# A helical minibinder for an Aeromonas cell division protein

Our starting design is a 68-residue minibinder that rests its second and third helices against a helical patch of the target, a cell division protein from Aeromonas. Every structure and binding outcome here is a computational prediction, with no assay behind it.

The target sequence: MKVIALQGIRGGVGTTAIVAGLAQAAHEQGARVLAVDLCPDNQLGIHLGLPHDDPGGWSRLTQPAREWRGALHRREEGLDLLSHGGGEGASAEWLAGIDGYDLVLLDLPLGMAPVIPCRRLLVVNADANCHVRLHRHPWAADERLLVTQFSSQRALQQGLLDLWLAGGLPLLNLHLHRDEAMAEAMAAKLPVGRYAPTSLVAHELAALATWCLAEGEAPR

The starting binder: SSDREREELIERIEELIEELGDTPDGDVVEILLDIYLESGSKNLAYLEVLIRLAEKFLEEQREREARR

The two are predicted to dock like this:
């Protein structure tokens, strides 16, 4: 079972839409996928078609270690969601008991450390604000940098990508390009691979899903 | 020496910042240089990339001025 946490360097970088799109892409490749929303703002479910007023969520459970399976939302056969629910006081230690999936994706809020062993993707936009934050970022082992909403035609964005490479930051060989299909998919309450399967960003999320599922505990 | 080369690259970036003037692009290049200097970095490749970015900004600025 592979566990991958996605976390933005700041708010507004689009992490939750990526988790939804990545979950769908991995599912389409035949994986049994669980997407877990650890963010109190409870947005991941909306990107996967849950109503805004859904009363569920793992954070509302009295005993999530015993009860988390009962809070699952099945999106499709082999694609499950645990929404946050906006509740207080619940510990995420129950994540250690998750089984039955090929891939678990964690939508990790800003500043939260993961509570289980996982690979970490730090999500950024190619802008000056993210560059300043990266300068002070305390890198974890196995943490990789994922650039999203990227436009190589914008001099600042290409220049920042080049600076990060020159600085030895742990960039993935894959970037997610700016694509209006992501915003449209969010408005449609669908992951982008369902909304616009032929879009550039849907193809890039498919490539990212392949990377997530690959048998690669160490680089070669 | 590499210290001399580093100083020459920094001086070139400072010249480019002056040519960009009091503009958002000039402010960005200045911030990127300040972060490099504050870090104590000796990485010449970073400075070379920053020069190329500043030169690209100048090219775009001159193109906009040529179109009015």
């Amino acid at each position: 079972m592979k566990v991958i946490a996605l976390q933005g360097i700041r708010g507004g970088v689009g992490t939750t839409a990526i988790v939804a799109g990545l979950a769908q892409a991995a599912h389409e490749q035949g994986a049994r996928v669980l997407a877990v929303d650890l963010c109190p703002d409870n947005q991941l479910g909306i990107h996967l078609g849950l109503p805004h007023d859904d009363p569920g969520g793992w954070s509302r459970l009295t005993q999530p270690a015993r009860e988390w399976r009962g809070a699952l939302h099945r999106r499709e056969e082999g694609l499950d969601l645990l929404s946050h629910g906006g509740g207080e006081g619940a510990s995420a230690e129950w994540l250690a008991g998750i089984d039955g999936y090929d891939l678990v994706l964690l939508d990790l809020p800003l500043g939260m450390a993961p509570v289980i062993p996982c690979r970490r993707l730090l999500v950024v936009n190619a802008d000056a604000n993210c560059h300043v934050r990266l300068h002070r970022h305390p890198w974890a082992a196995d943490e990789r940098l994922l650039v999203t909403q990227f436009s190589s035609q914008r001099a600042l964005q290409q220049g920042l990508l080049d600076l990060w490479l020159a600085g030895g930051l742990p960039l993935l060989n894959l970037h997610l390009h700016r694509d209006e299909a992501m915003a449209e998919a969010m408005a449609a309450k669908l992951p982008v691979g369902r909304y616009a399967p032929t879009s550039l960003v849907a193809h890039e999320l498919a490539a990212l899903a392949t990377w997530c599922l690959a048998e690669g505990e160490a680089p070669r | 020496s590499s210290d001399r080369e580093r100083e020459e690259l920094i001086e070139r970036i400072e010249e480019l910042i002056e040519e960009l003037g009091d503009t958002p692009d000039g402010d960005v290049v200045e911030i990127l240089l300040d972060i490099y200097l504050e870090s104590g970095s000796k990485n010449l490749a970073y400075l070379e990339v920053l020069i190329r970015l500043a030169e690209k900004f100048l090219e775009e600025q001159r193109e906009r001025e040529a179109r009015r």

From the binder's second helix, Leu32 meets the target's His131, Leu160 and Leu163, while Ile35 lies against Val132 and His135. Asn43, in the following loop, hydrogen-bonds to the backbone of target Ala166. On the third helix, Tyr46 hydrogen-bonds to target His131 and leans on Leu163, and Val49, Leu53, Lys56 and Phe57 line the target helix from Leu163 back to Ala155.

Throughout, residues numbered above 100 are the target's, and the rest are the binder's. Each trial is built on and compared with the current lead, initially this design.

## 1. Glu38 to Thr and Tyr46 to Ala

We change Glu38 to Thr and Tyr46 to Ala, and predicted binding is reduced. The variant cannot be placed reliably, so we reason from the old contacts. Glu38 has no consistent partner in the starting design, whereas Tyr46 engages target His131 and Leu163. Losing its ring and hydroxyl is a plausible cause, though the edits are not separated. We keep neither.

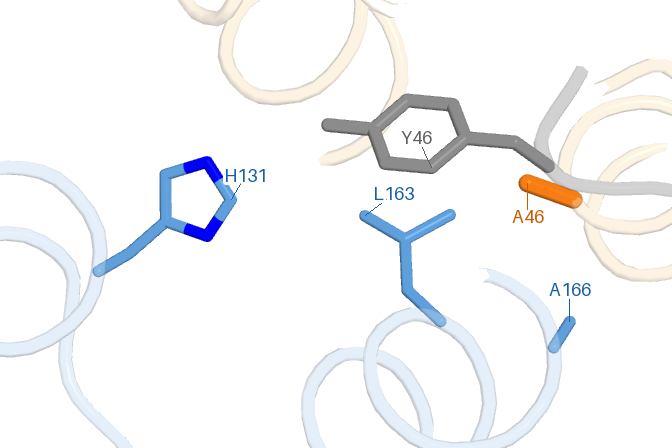
Tyr46 to Ala near target His131, Leu163 and Ala166, with the old side chain gray, the new one orange and target residues blue. Here and below, any dashes link polar atoms that lie close in one sampled model; the text counts only contacts that most of the models share.

## 2. Ile31 to Phe and Val49 to Leu

With Ile31 to Phe and Val49 to Leu, the design is predicted to bind worse, and its position becomes uncertain. Ile31 only grazes target Val132, while Val49 sits against Asp162 and Leu163. Both replacements are larger, so crowding may be responsible. The starting design remains the current lead.

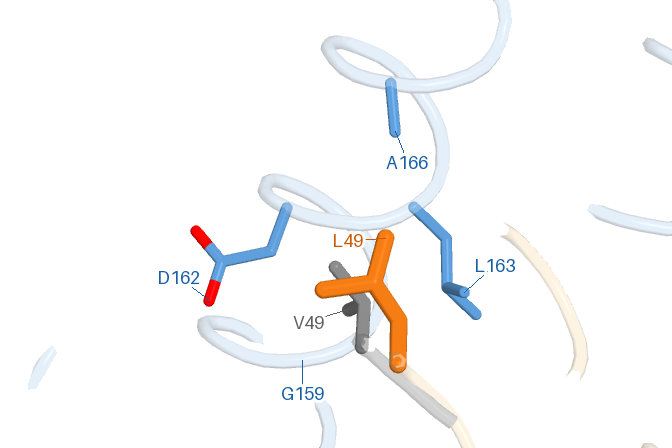
Val49 to Leu beside target Gly159, Asp162, Leu163 and Ala166.

## 3. Ile35 to Glu and Asn43 to Ala

Changing Ile35 to Glu and Asn43 to Ala is predicted to be damaging, and no dependable arrangement emerges. Glutamate brings a charge where isoleucine covers target Val132 and His135, and alanine cannot supply asparagine's side-chain hydrogen bond to Ala166. Either could matter, and both edits are dropped.

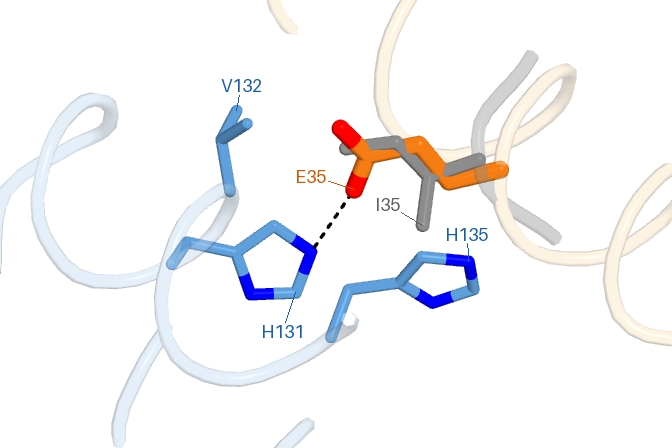
Ile35 to Glu near target His131, Val132 and His135.

## 4. Pro24 to Asp and Phe57 to Leu

Next come Pro24 to Asp and Phe57 to Leu, and the predicted effect is strongly positive. Position 24 has no lasting contact with the target in either form, and Leu57 merely brushes Ala155 and Leu156, where the phenyl ring sat firmly. Elsewhere, Val28 gains target Leu156 and Leu50 gains Leu163, while Leu53 loses Ala155.

The binder may be settling differently on the target's leucines. Aspartate also suits the beginning of a helix, so it could help the second helix form. We cannot divide the credit, and both edits enter the current lead.

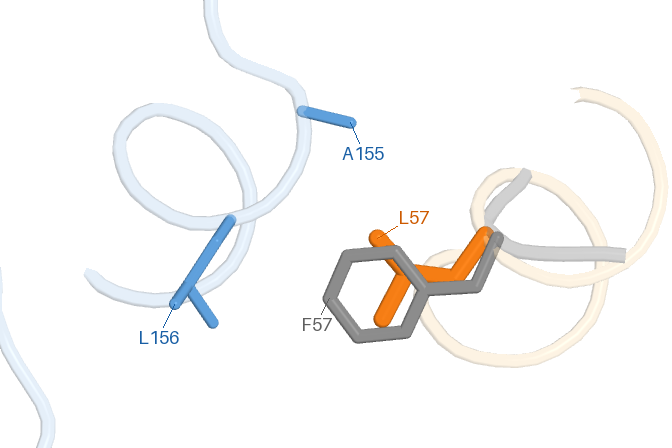
Phe57 to Leu next to target Ala155 and Leu156.

## 5. Asp3 to Ala and Leu32 to Ile

Asp3 to Ala with Leu32 to Ile is predicted to stabilize the complex greatly. Position 3, on the first helix, stays out of the interface. Leu32 reaches target His131, Leu160 and Leu163, but Ile32 retains only Leu163. Meanwhile Tyr46 gives up its hydrogen bond to His131 and gains Ala166 and Gly167.

Isoleucine branches closer to the backbone than leucine, and its shape may let the tyrosine settle against those small residues, although a contribution from Ala3 remains possible. Notice that the prediction improves even as a hydrogen bond disappears. Both edits are carried forward.

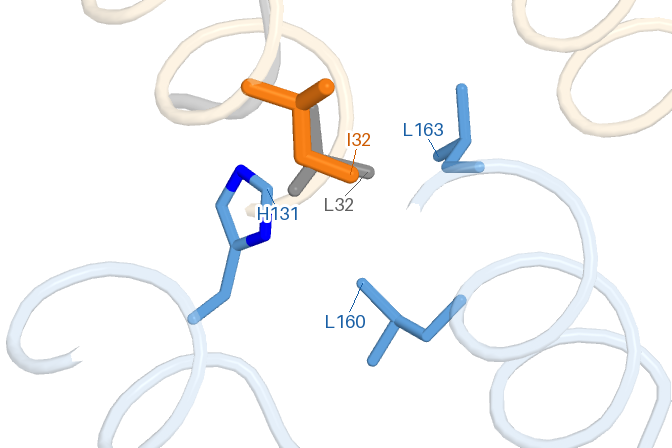
Leu32 to Ile among target His131, Leu160 and Leu163.

## 6. Ile35 to Met and Tyr46 to Lys

When we change Ile35 to Met and Tyr46 to Lys, predicted binding is sharply reduced. Met35 keeps target Val132 and His135 and adds His131. Lys46 touches the same Leu163, Ala166 and Gly167 as the tyrosine, though Leu50 loses Leu163.

Such similar contacts explain little. A flexible, charged lysine may cover this nonpolar surface less well than a flat ring, and methionine adds flexibility of its own. The current lead stands.

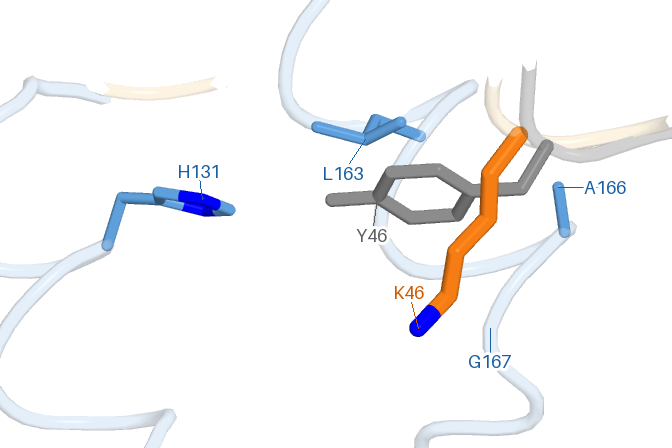
Tyr46 to Lys near target His131, Leu163, Ala166 and Gly167.

## 7. Tyr46 to Arg and Leu53 to Phe

Tyr46 to Arg and Leu53 to Phe together are predicted to be very damaging, leaving the binder without a reliable placement. Arginine puts a charge where the tyrosine covers target Leu163, Ala166 and Gly167. Leu53 lies over Leu156 and Gly159, where the glycine allows a close approach that a rigid ring might disturb. Neither edit is retained.

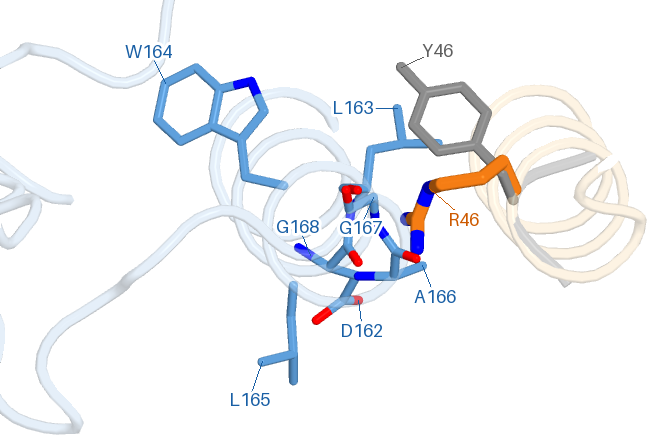
Tyr46 to Arg, with the variant laid onto the earlier design's pose, beside target residues Asp162 through Gly168.

## 8. Glu38 to Asp and Leu57 to Phe

For Glu38 to Asp with Leu57 to Phe, predicted binding is essentially unchanged. In the current lead, Glu38 hydrogen-bonds to target His135 and forms a salt bridge with Arg136. The shorter aspartate keeps only the hydrogen bond. Phe57 restores firm contact with Ala155 and Leu156, while Val28 loses a contact with Ala128.

The effects may cancel, or both may be small. Either way, we should hesitate to credit Leu57 alone for the gain in trial 4. The current lead keeps Glu38 and Leu57.

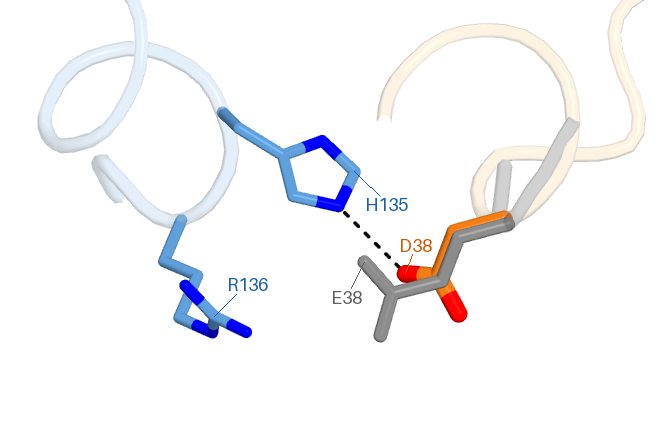
Glu38 to Asp facing target His135 and Arg136.

## 9. Tyr46 to Asp and Lys56 to Leu

Changing Tyr46 to Asp and Lys56 to Leu is predicted to destabilize the complex severely, and the binding geometry is unresolved. Lys56 only skims target Ala155, so it has little contact to lose. The likelier cause is a short, charged aspartate replacing the ring over Leu163, Ala166 and Gly167. We discard the pair.

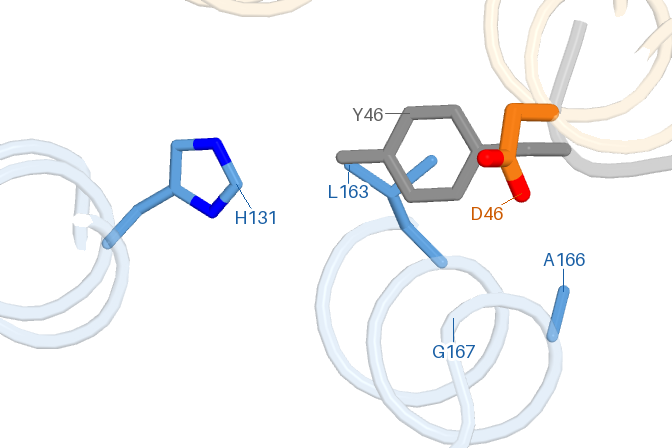
Tyr46 to Asp near target His131, Leu163, Ala166 and Gly167.

## 10. Ile32 to Val and Leu50 to Tyr

A variant with Ile32 to Val and Leu50 to Tyr is predicted to bind far worse, with no trustworthy placement. Both original side chains rest on target Leu163. Valine shortens one and tyrosine makes the other bulkier and more polar, so the fit around that leucine may be spoiled from either side. The current lead is unchanged.

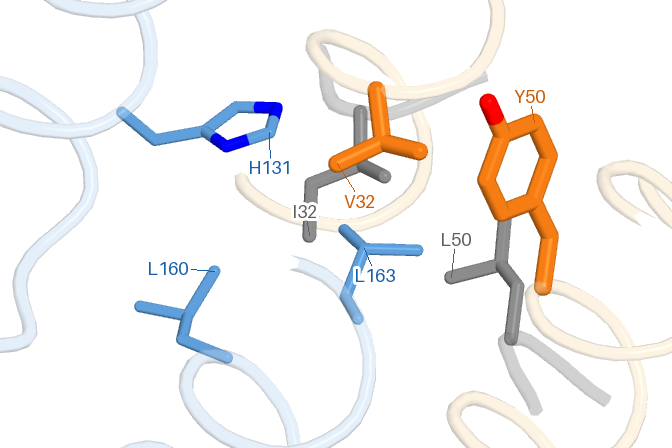
Ile32 to Val and Leu50 to Tyr near target His131, Leu160 and Leu163.

## 11. Leu50 to Lys and Leu53 to Val

We try Leu50 to Lys and Leu53 to Val, and the predicted effect is strongly negative. The variant's position is uncertain, but the old contacts suggest reasons. Lysine brings a charge toward target Leu163, while valine has less reach toward Leu156 and Gly159 and is less suited to a helix. Both leucines stay.

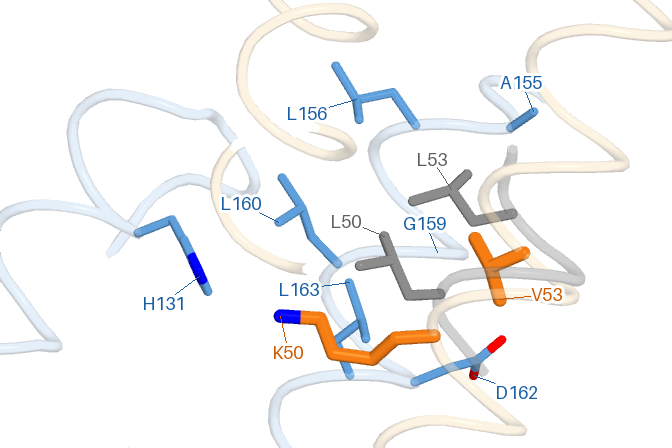
Leu53 to Val and Leu50 to Lys, with the variant laid onto the earlier design's pose, near target Leu156, Gly159, Leu160 and Leu163.

## 12. Ile35 to Ser and Leu53 to Trp

Ile35 to Ser with Leu53 to Trp is predicted to be highly damaging. Ser35 stays against target His135 and makes a hydrogen bond to it involving backbone, but loses Val132. Trp53 keeps Leu156 and Gly159, adds Leu163 and hydrogen-bonds to the backbone of Ala155. Val49 also gains Ala166.

These added contacts do not explain the decline. Uncovering Val132, or accommodating the large indole, may cost more than they return. Neither edit goes forward.

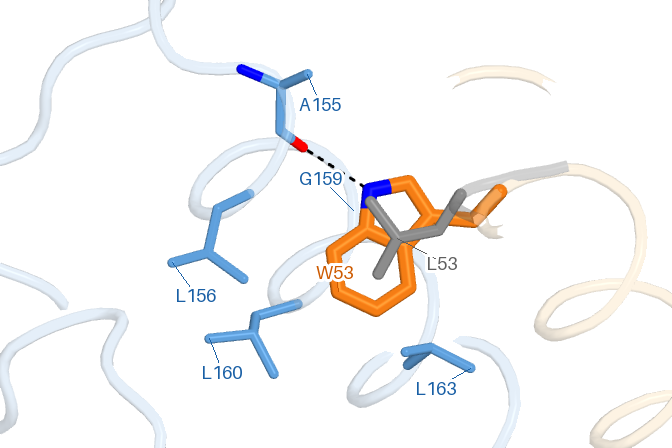
Leu53 to Trp along target Ala155, Leu156, Gly159, Leu160 and Leu163.

## 13. Ile35 to Val and Glu38 to His

The pair Ile35 to Val and Glu38 to His is predicted to be tolerated, with little difference in binding. Val35 keeps target His135 and trades Val132 for His131. His38 finds no regular partner, so the glutamate's hydrogen bond and salt bridge both vanish, while Leu57 settles onto Leu156.

Those polar links appear dispensable here, perhaps because water competes for them at the edge of the interface. With no gain, the current lead stays.

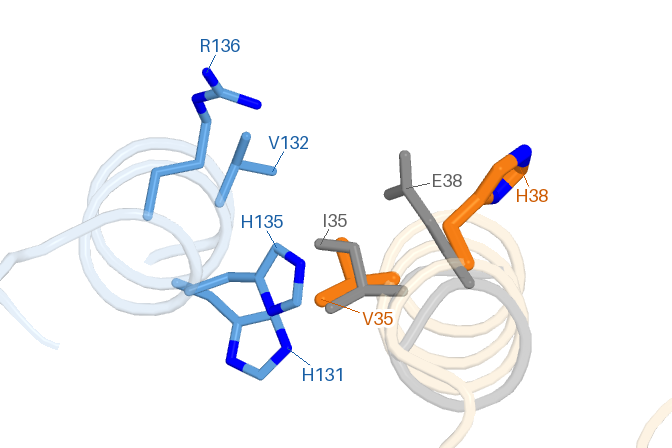
Ile35 to Val and Glu38 to His near target His131, Val132, His135 and Arg136.

## 14. Val28 to Ala and Ile35 to Leu

After Val28 to Ala and Ile35 to Leu, predicted binding is about the same. Ala28 keeps target Leu156 but no longer reaches Ala128. Leu35 covers Val132 and His135 as isoleucine does, and Leu57 closes on Ala155 and Leu156. Position 35 seems to accept several branched, nonpolar side chains. We continue with the current lead.

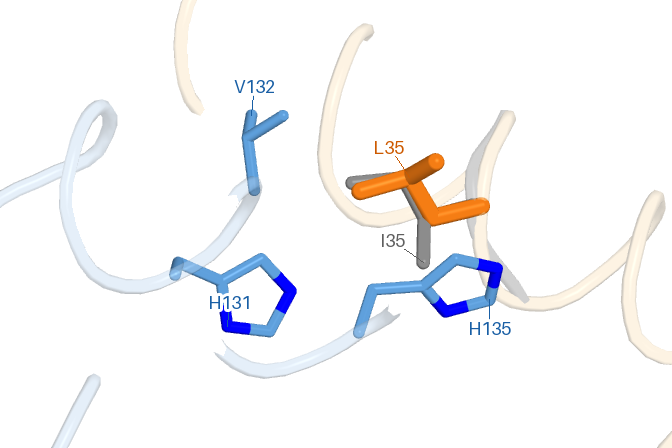
Ile35 to Leu beside target His131, Val132 and His135.

## 15. Ile32 to Leu and Glu38 to Asp

With Ile32 to Leu and Glu38 to Asp, the design is predicted to bind much worse. Asp38 again keeps target His135 and loses Arg136. Leu32 regains His131 and Leu160, and Tyr46 recovers its hydrogen bond to His131 while leaving Ala166 and Gly167.

This reverses the rearrangement of trial 5. Since Asp38 is tolerated in trial 8, albeit with another partner, suspicion falls mainly on Leu32 and the accompanying shift at the tyrosine. Both edits are set aside.

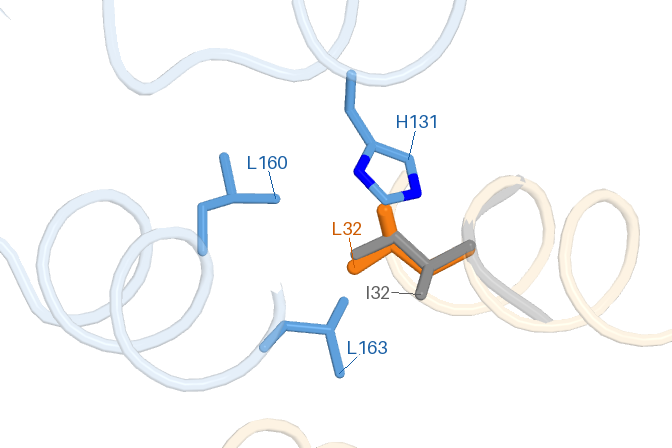
Ile32 to Leu among target His131, Leu160 and Leu163.

## 16. Ile32 to Val and Leu53 to Glu

Combining Ile32 to Val with Leu53 to Glu is predicted to destabilize the complex greatly, and no clear binding arrangement appears. Glutamate would put a charge over target Leu156 and Gly159, not far from the acidic Asp162. Valine shares isoleucine's branching but may be too short to cover Leu163 well. The current lead holds.

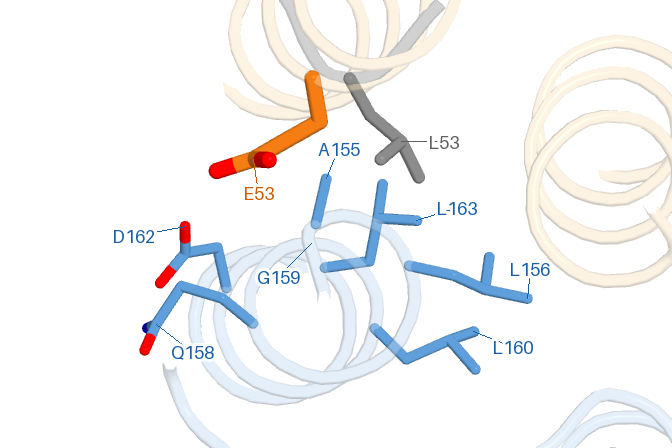
Leu53 to Glu, with the variant laid onto the earlier design's pose, near target Leu156, Gly159, Asp162 and Leu163.

## 17. Ile35 to Ser and Asn43 to Val

For Ile35 to Ser and Asn43 to Val, the predicted effect is heavily negative. Ser35 loses target Val132 and only grazes His131 and His135. Val43 cannot make asparagine's hydrogen bond and just brushes Ala166. As in trial 3, nonpolar cover and a loop anchor go together, so their costs cannot be separated. Neither edit is kept.

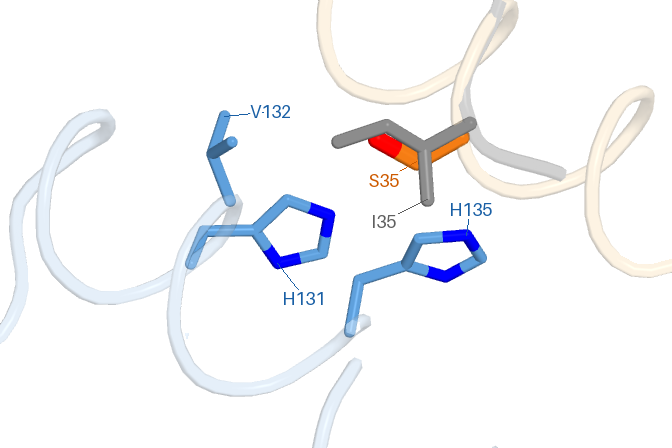
Ile35 to Ser near target His131, Val132 and His135.

## What this target wants

The best design overall comes from trial 5 and carries Asp3 to Ala, Pro24 to Asp, Leu32 to Ile and Phe57 to Leu. It is predicted to bind far better than the start, with a confidently modelled interface.

Its sequence: SSAREREELIERIEELIEELGDTDDGDVVEIILDIYLESGSKNLAYLEVLIRLAEKLLEEQREREARR

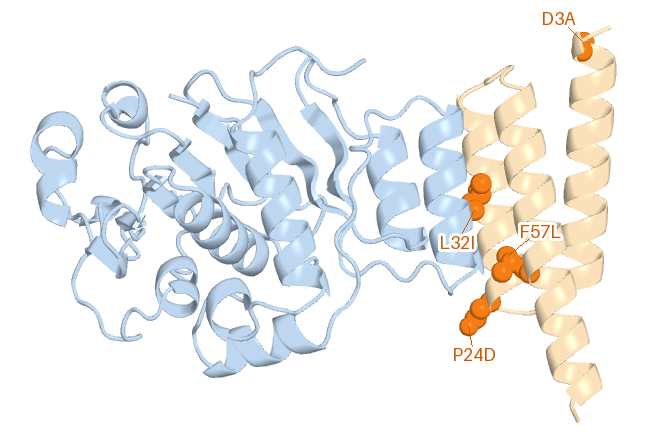
The whole final complex, with the target pale blue, the binder pale orange and side chains that differ from the start shown as orange spheres.

The predictions favor a closely fitted nonpolar surface around target Leu163, built from the binder's Ile32, Tyr46, Val49 and Leu50. At position 32, they prefer isoleucine to leucine or valine. At 46, they favor tyrosine lying against Ala166 and Gly167, and at 53, leucine over Leu156 and Gly159. Position 35 suits a branched, nonpolar side chain against His135, whether Ile, Leu or Val, and Asn43 appears worth keeping for its bond to the Ala166 backbone.

The edges look more forgiving: position 28 accepts Val or Ala, position 57 accepts Leu or Phe, and Glu38's salt bridge to Arg136 seems optional. Because the edits come in pairs, all these preferences are inferences. The predictions argue against charges at 35, 46, 50 and 53, against very small side chains at 35 and 46, and against extra bulk at 49, 50 and 53, even when it adds contacts.